Researcher: A phenylalanine on one strand of the target meets all three CDR loops of this nanobody. The target is a bacterial carboxypeptidase family protein, possibly a single domain of it.

Target: MKMKLVDSNSKKPLANTRMQLQIKGKNSGFLTLTTDPKGEFTLDDKYKNQQMTASVNGMQSQWTTISENATIQIASRQSVMEKMK

Starting nanobody: EVQLVESGGGLVQPGGSLRLSCAASGRTLSLYIMAWFRQAPGQEREFVAGINSGGGFTLYADSVRGRFTNSRDNSKNTLYLQMNSLRAEDTAVYYCAAMPADKGFFNGDESDLDYWGQGTLVTVSS

A model of the two together, with the target as the first chain:
Amino acid sequence: MKMKLVDSNSKKPLANTRMQLQIKGKNSGFLTLTTDPKGEFTLDDKYKNQQMTASVNGMQSQWTTISENATIQIASRQSVMEKMK
Amino acid sequence: EVQLVESGGGLVQPGGSLRLSCAASGRTLSLYIMAWFRQAPGQEREFVAGINSGGGFTLYADSVRGRFTNSRDNSKNTLYLQMNSLRAEDTAVYYCAAMPADKGFFNGDESDLDYWGQGTLVTVSS
Repeated sequence: MKMKLVDSNSKKPLANTRMQLQIKGKNSGFLTLTTDPKGEFTLDDKYKNQQMTASVNGMQSQWTTISENATIQIASRQSVMEKMK
Repeated sequence: EVQLVESGGGLVQPGGSLRLSCAASGRTLSLYIMAWFRQAPGQEREFVAGINSGGGFTLYADSVRGRFTNSRDNSKNTLYLQMNSLRAEDTAVYYCAAMPADKGFFNGDESDLDYWGQGTLVTVSS
């Protein structure tokens, strides 16, 4: 199944982004993966209809149903330290 | 290579609390999924708790959910297991274990863990 990671504010894809996923349901656990240049990633079909959440740089998404073309939305993270660069 | 050393085991009364530590050396824990397993005498080793490399995602065996808290302090390169409301059936040798964070999906399967500590004994008895 192909899915997408986007910024919840701008709705832009988050490309080449390392994220941690937690999956709950029949096949519960967690993993690390990186989105492609389109902000897309794939999961095995055995997780279909289970719930997932993503973490990127300490920001966590809402729980999202795993399905074809599902989108994870994660808030744009801006630290005071990053803004002061 | 990462080397793991557990501590904090001991004798505690039923209903008591105990905190285990797992100190890591050789590599930073921020690169690893970490887990606790336990083995009671005459039984198979069983999964207790797992935590992702960032510390935000945890997985617990049903028998300990709500009583045990797995946490990590990557600045101290240390994994913790806070055990509350201890019962006689929690008596076991507790093991700290690790696998690389990018190795794959972790669901509590001990065969995925590459590095193991020596264990620390927890005895829950009146």

Modeller: That is the target's Phe30, flanked by Leu31 and Thr32, with Gln20 and Gln22 on another strand. Numbering is sequential along each chain, not by an antibody scheme. Every structure and binding verdict here comes from computation, not measurement. Each design is compared with the reference, the best so far.

Researcher: Take Asn52Asp+Phe105Tyr. In CDR2, Asn52 hydrogen-bonds to target Gln20 and touches Phe30. In CDR3, Phe105 lies against target Ile23, Ser28 through Leu31, and Tyr47.

Modeller: The pair is predicted to diminish binding. Tyr105 gains a hydrogen bond to the Gly29 backbone and binder Leu59 reaches target Asn27, but Tyr105 leaves Ser28 and Asp52 lacks the Gln20 bond. Losing the amide's hydrogen-bond donor may matter, though either swap could be responsible.

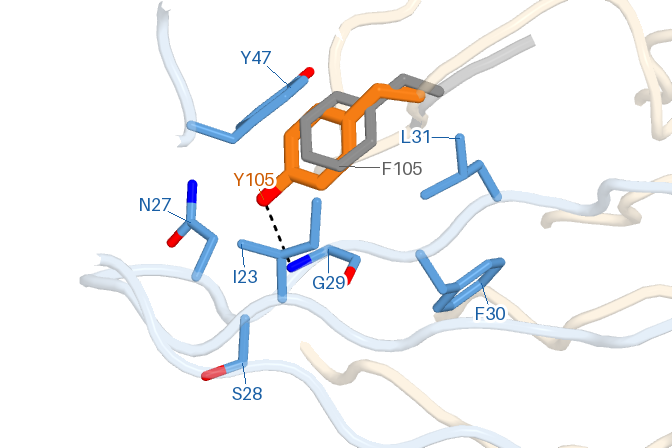
Phe105Tyr near target Gly29, Phe30, Leu31 and Tyr47, with the old side chain gray, the new one orange and target residues blue. Only one of the repeated predictions is pictured each time, with dashes for its possible hydrogen bonds; the text goes by what most predictions agree on, which may be fewer bonds.

Researcher: What about Phe57Leu+Thr58Gln in CDR2? Phe57 covers target Gln20, Leu21, Gln22, Thr53, Ser55 and Gln60, while Thr58's backbone bonds to Gln22.

Modeller: It comes out far behind in the prediction, with no reliable binding position. Leucine may cover too little of that broad patch, but the swaps aren't separated here.

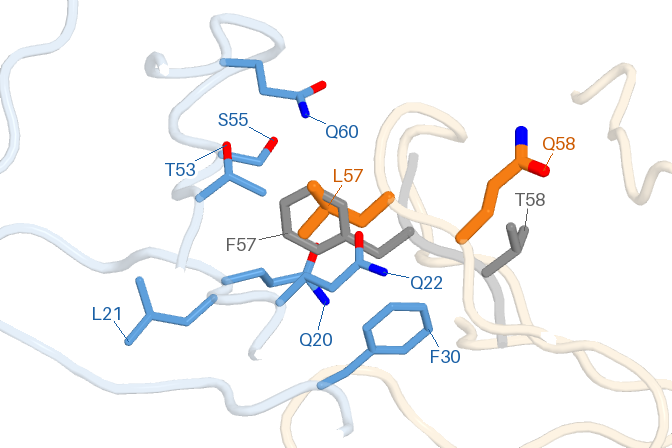
Phe57Leu+Thr58Gln beside target Gln20, Gln22, Thr53 and Ser55.

Researcher: And Gly104Ile? This CDR3 glycine only grazes target Phe30 and Leu31.

Modeller: That is predicted to be strongly deleterious, and the complex becomes uncertain. A branched side chain may not fit, or the loop may need a bend that glycine allows.

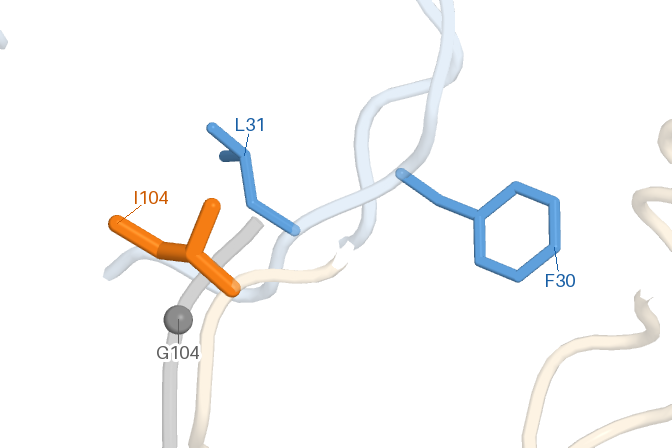
Gly104Ile next to target Phe30 and Leu31.

Researcher: Thr58Leu alters the residue whose backbone bonds to target Gln22.

Modeller: The swap is predicted to be neutral and isn't kept. The bond survives, presumably because leucine offers the same main chain.

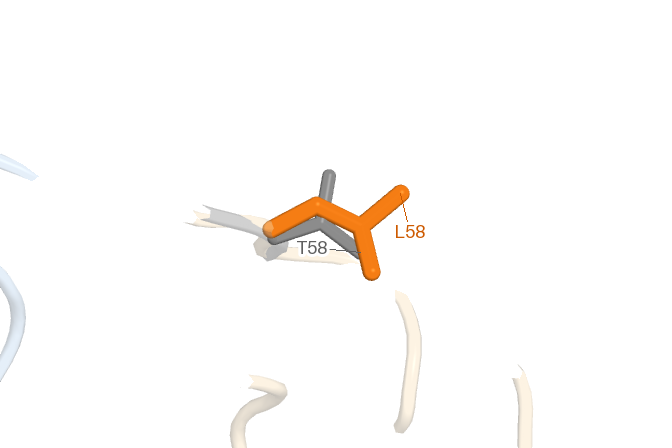
Thr58Leu, with no target residue close enough to be drawn.

Researcher: How does Ser53Leu+Phe106Glu fare? Ser53 in CDR2 hydrogen-bonds to target Gln20. Phe106 in CDR3 rests on Phe30, and their backbones share a hydrogen bond.

Modeller: It is predicted to diminish binding sharply, leaving no dependable arrangement. Leucine can't replace the hydroxyl's bond, and glutamate puts a charge where rings met. Either could be costly.

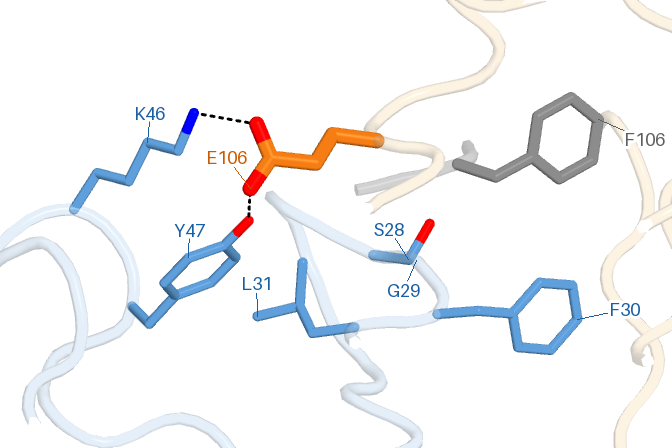
Phe106Glu near target Gly29, Phe30 and Leu31.

Researcher: Phe57Trp+Phe105Leu changes both the ring over the target's Gln20 and Gln22 and the ring by its Leu31 and Tyr47.

Modeller: This design falls far behind in the prediction, without a settled position. Tryptophan may be too bulky, or leucine poorly shaped for its patch.

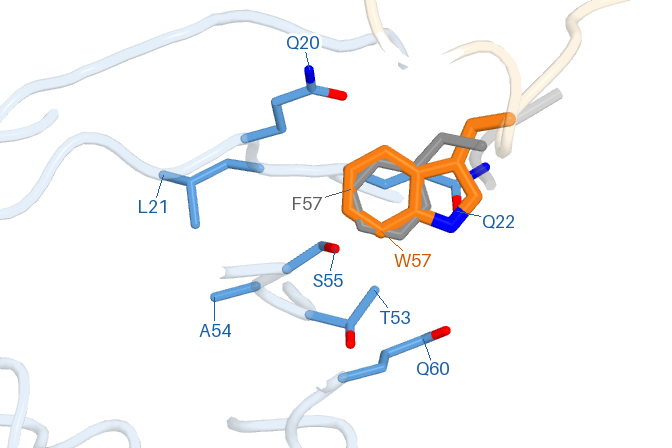
Phe57Trp beside target Gln20, Gln22, Thr53 and Ser55.

Researcher: What of Asn52Tyr, replacing the amide that meets target Gln20 and Phe30?

Modeller: The swap is predicted to be highly deleterious, and no trustworthy complex emerges. A large ring probably crowds the space beside Phe30.

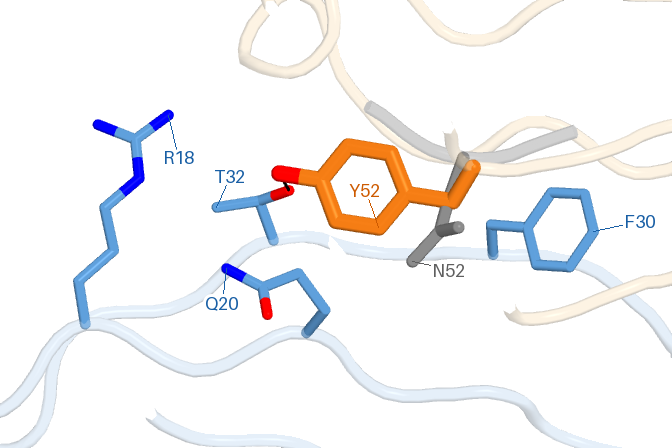
Asn52Tyr near target Gln20 and Phe30.

Researcher: Consider Ile33Val+Gly54Leu. Ile33 in CDR1 leans on target Phe30, and Gly54 in CDR2 just brushes Gln20.

Modeller: Together they are predicted to boost binding, and this becomes the reference. Val33 still meets Phe30, and Leu54 now rests against Gln20. Binder Phe57 trades Gln60 for Phe30, and Ala101 loses its backbone bond to target Thr32. Added packing may outweigh those losses, but neither swap can take the credit alone.

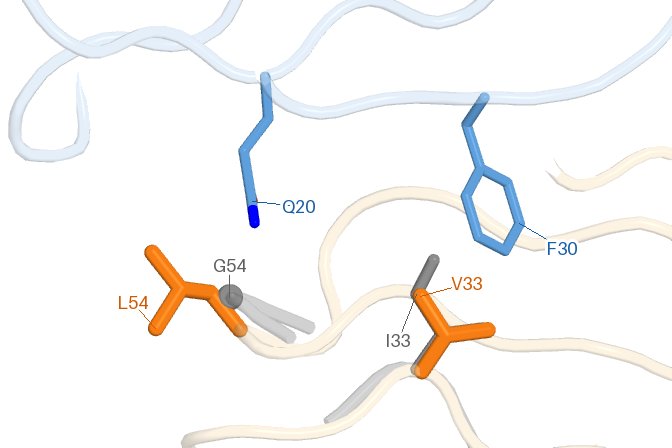
Ile33Val+Gly54Leu with target Gln20 and Phe30.

Researcher: Then Phe57Leu+Phe105Leu? Phe57 spans target Gln20 through Gln22, Phe30, Thr53 and Ser55, and Phe105 retains its patch around Leu31.

Modeller: That pair comes out well behind in the prediction, with no credible placement. Shrinking both broad contacts at once may remove too much packing.

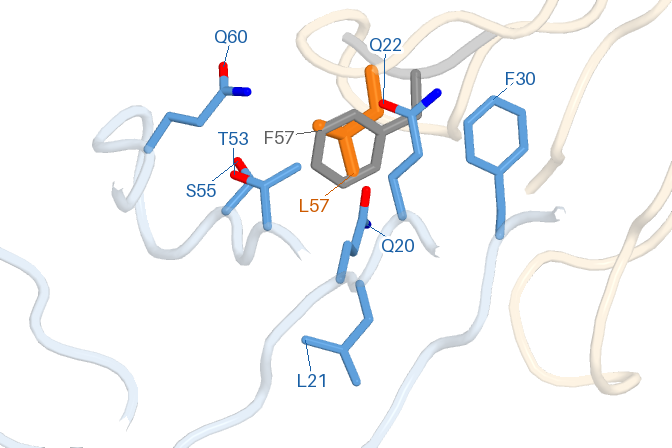
Phe57Leu near target Gln20, Gln22 and Phe30.

Researcher: Val33Ile+Phe105Pro restores isoleucine where valine touches target Phe30, and replaces the ring beside Leu31 and Tyr47.

Modeller: It is predicted to diminish binding greatly, and the docking is unresolved. Isoleucine was compatible with the starting complex, so I suspect proline distorts CDR3, though that isn't isolated.

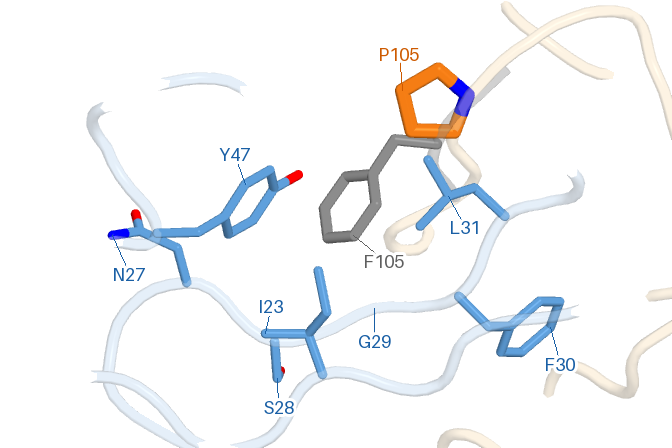
Phe105Pro near target Gly29, Phe30, Leu31 and Tyr47.

Researcher: What does Ser53Glu do? The serine hydrogen-bonds to target Gln20.

Modeller: It is predicted to be beneficial and joins the reference. Glu53 bonds to both Gln20 and Thr32, probably because its longer side chain can bridge them. The gain comes despite binder Asn52 losing its bond to Gln20 and Leu54 losing its packing there.

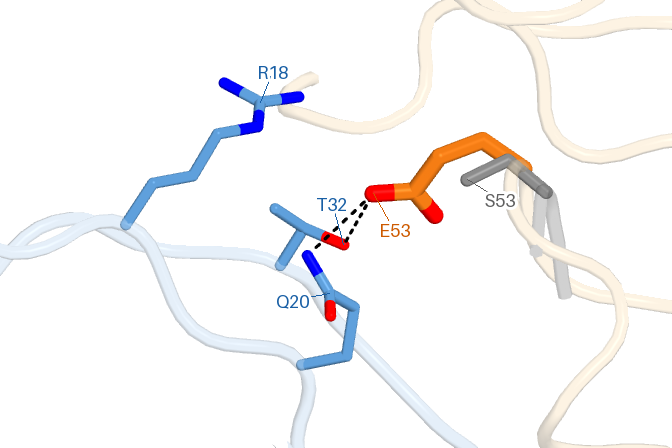
Ser53Glu with target Arg18, Gln20 and Thr32.

Researcher: How about Phe57Pro+Phe106Tyr? Phe57 covers the patch around target Gln22, and Phe106 holds Phe30 by ring and backbone.

Modeller: The combination is predicted to be severely deleterious. Tyr106 preserves both interactions, but Pro57 touches only Gln22. New contacts from binder Asn52 to Gln20 and Leu59 to Phe30 don't compensate. The lost coverage at 57 is the likelier cause.

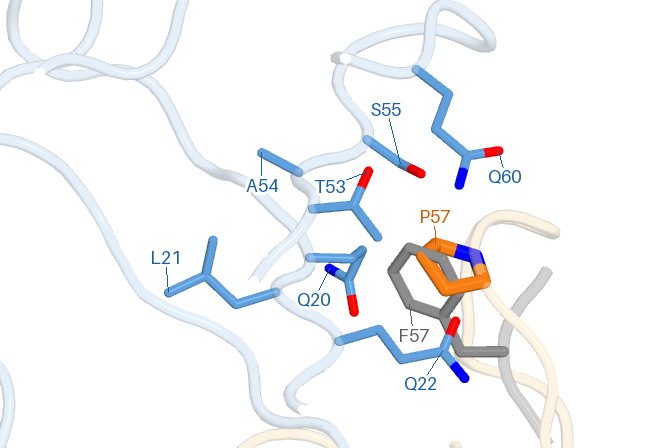
Phe57Pro beside target Gln20, Gln22, Thr53 and Ser55.

Researcher: And Phe57Leu alone, on that same ring across target Gln20 through Gln22, Phe30, Thr53 and Ser55?

Modeller: It comes out behind in the prediction. Leucine keeps Gln20, Gln22 and Phe30 but misses Leu21, Thr53 and Ser55, and binder Glu53 loses its Gln20 bond. The flat ring seems to supply coverage while supporting a neighbour's hydrogen bond.

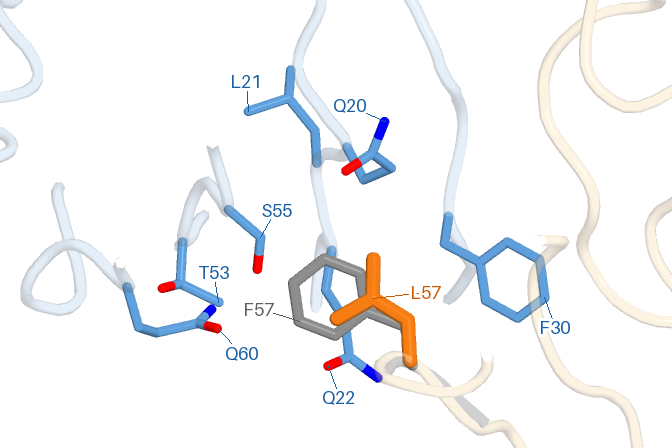
Phe57Leu with target Gln20, Leu21, Gln22, Thr53 and Ser55.

Researcher: Take Ile51Pro+Asp102Glu. Ile51 in CDR2 hardly reaches target Phe30, and Asp102 in CDR3 skims Arg18 and Thr32.

Modeller: This is predicted to diminish binding heavily, with no convincing complex. Such slight contacts don't explain it. Proline, lacking a backbone NH, may disrupt the strand leading into CDR2.

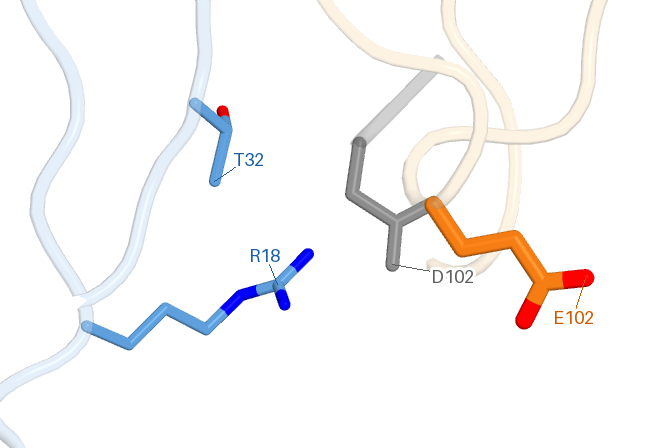
Asp102Glu laid onto the reference's pose, near target Arg18 and Thr32.

Researcher: What about Asp102Glu by itself, lengthening the acid at the edge of target Arg18 and Thr32?

Modeller: It is predicted to be neutral, so Asp102 stays. Glu102 forms a salt bridge with Arg18 and contacts Thr32, but the cost of shedding water may cancel the gain. This points to Ile51Pro as the trouble in the previous design.

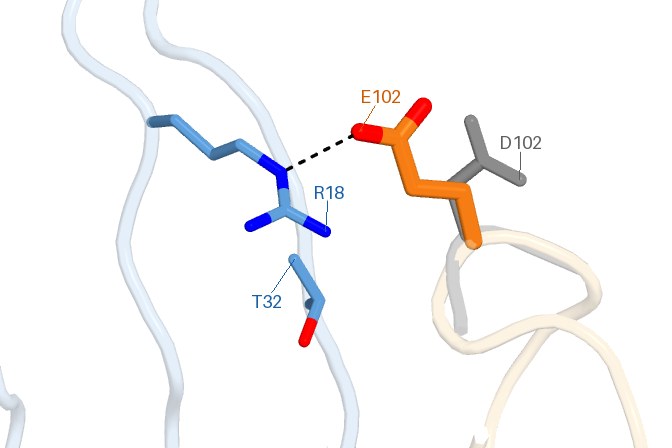
Asp102Glu with target Arg18 and Thr32.

Researcher: How does Leu29Phe+Phe105Val do? Binder Leu29 in CDR1 has no consistent target contact, while Phe105 touches target Ile23, Ser28 through Leu31, and Tyr47.

Modeller: The design comes out ahead in the prediction and becomes the reference. Val105 keeps only Gly29, Leu31 and Tyr47, and binder Phe29 makes no steady contact, so the contacts don't explain the gain. Phe29 might stabilise CDR1, or valine might suit the CDR3 backbone. Either way, 105 needn't be aromatic in this setting.

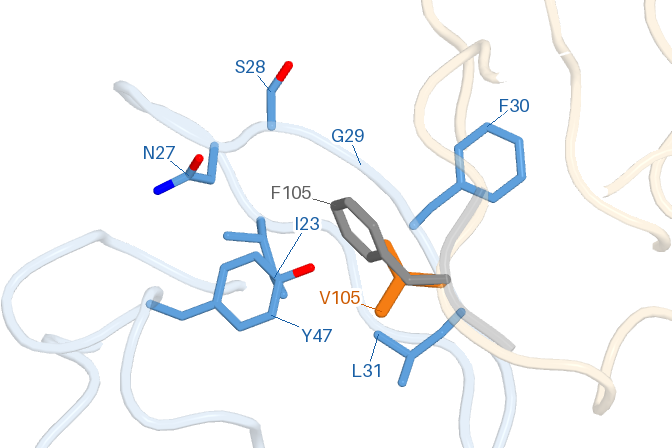
Phe105Val near target Gly29, Leu31 and Tyr47.

Researcher: And Asn52Trp+Phe106Ile? Both old residues touch target Phe30, and Phe106 adds its backbone bond.

Modeller: They are predicted to be strongly deleterious, with no position to trust. Tryptophan probably crowds 52, as tyrosine seemed to, and losing the ring at 106 may contribute.

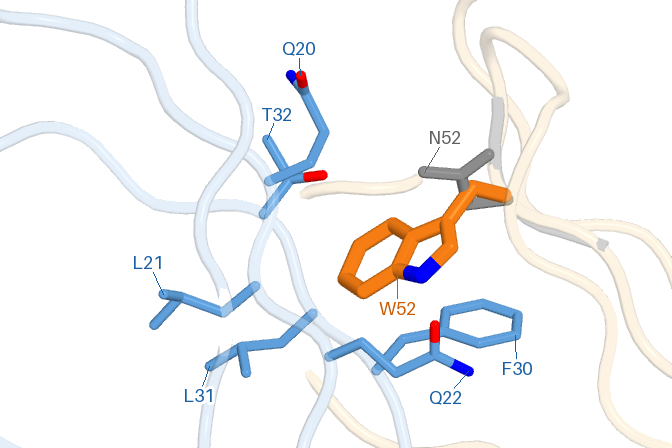
Asn52Trp laid onto the reference's pose, near target Gln20, Phe30 and Thr32.

Researcher: Which design is best overall?

Modeller: The one carrying Leu29Phe+Ile33Val+Ser53Glu+Gly54Leu+Phe105Val. It is predicted to bind far better than the start, with a confidently modelled interface.

Its sequence: EVQLVESGGGLVQPGGSLRLSCAASGRTFSLYVMAWFRQAPGQEREFVAGINELGGFTLYADSVRGRFTNSRDNSKNTLYLQMNSLRAEDTAVYYCAAMPADKGVFNGDESDLDYWGQGTLVTVSS

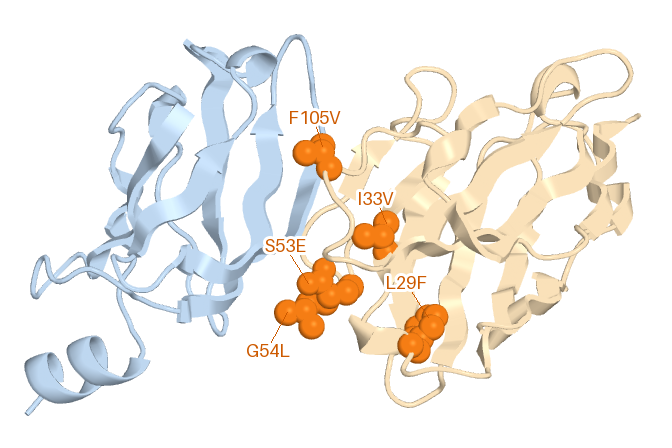
The whole final complex, with the target pale blue, the binder pale orange and side chains differing from the start as orange spheres.

Researcher: So what does this target want from a binder?

Modeller: The predictions favor surrounding target Phe30 with the binder's Val33, a compact Asn52, and phenylalanines at 57 and 106, the latter also pairing backbones with it. Phe57 spreads across the Gln20 to Gln22 strand and onto target Thr53 and Ser55, while Glu53 bridges Gln20 and Thr32. Binder position 58 contributes through its backbone and tolerates leucine. At 105, a hydrophobic side chain meets target Gly29, Leu31 and Tyr47, and valine serves, at least alongside binder Phe29.

The predictions disfavor large rings at 52, bulk at Gly104, shrinking Phe57 and probably proline at 51. Prolines at 57 and 105 and nonaromatic residues at 106 also look risky, though they appear only in paired swaps. A salt bridge from 102 to target Arg18 brings no predicted advantage.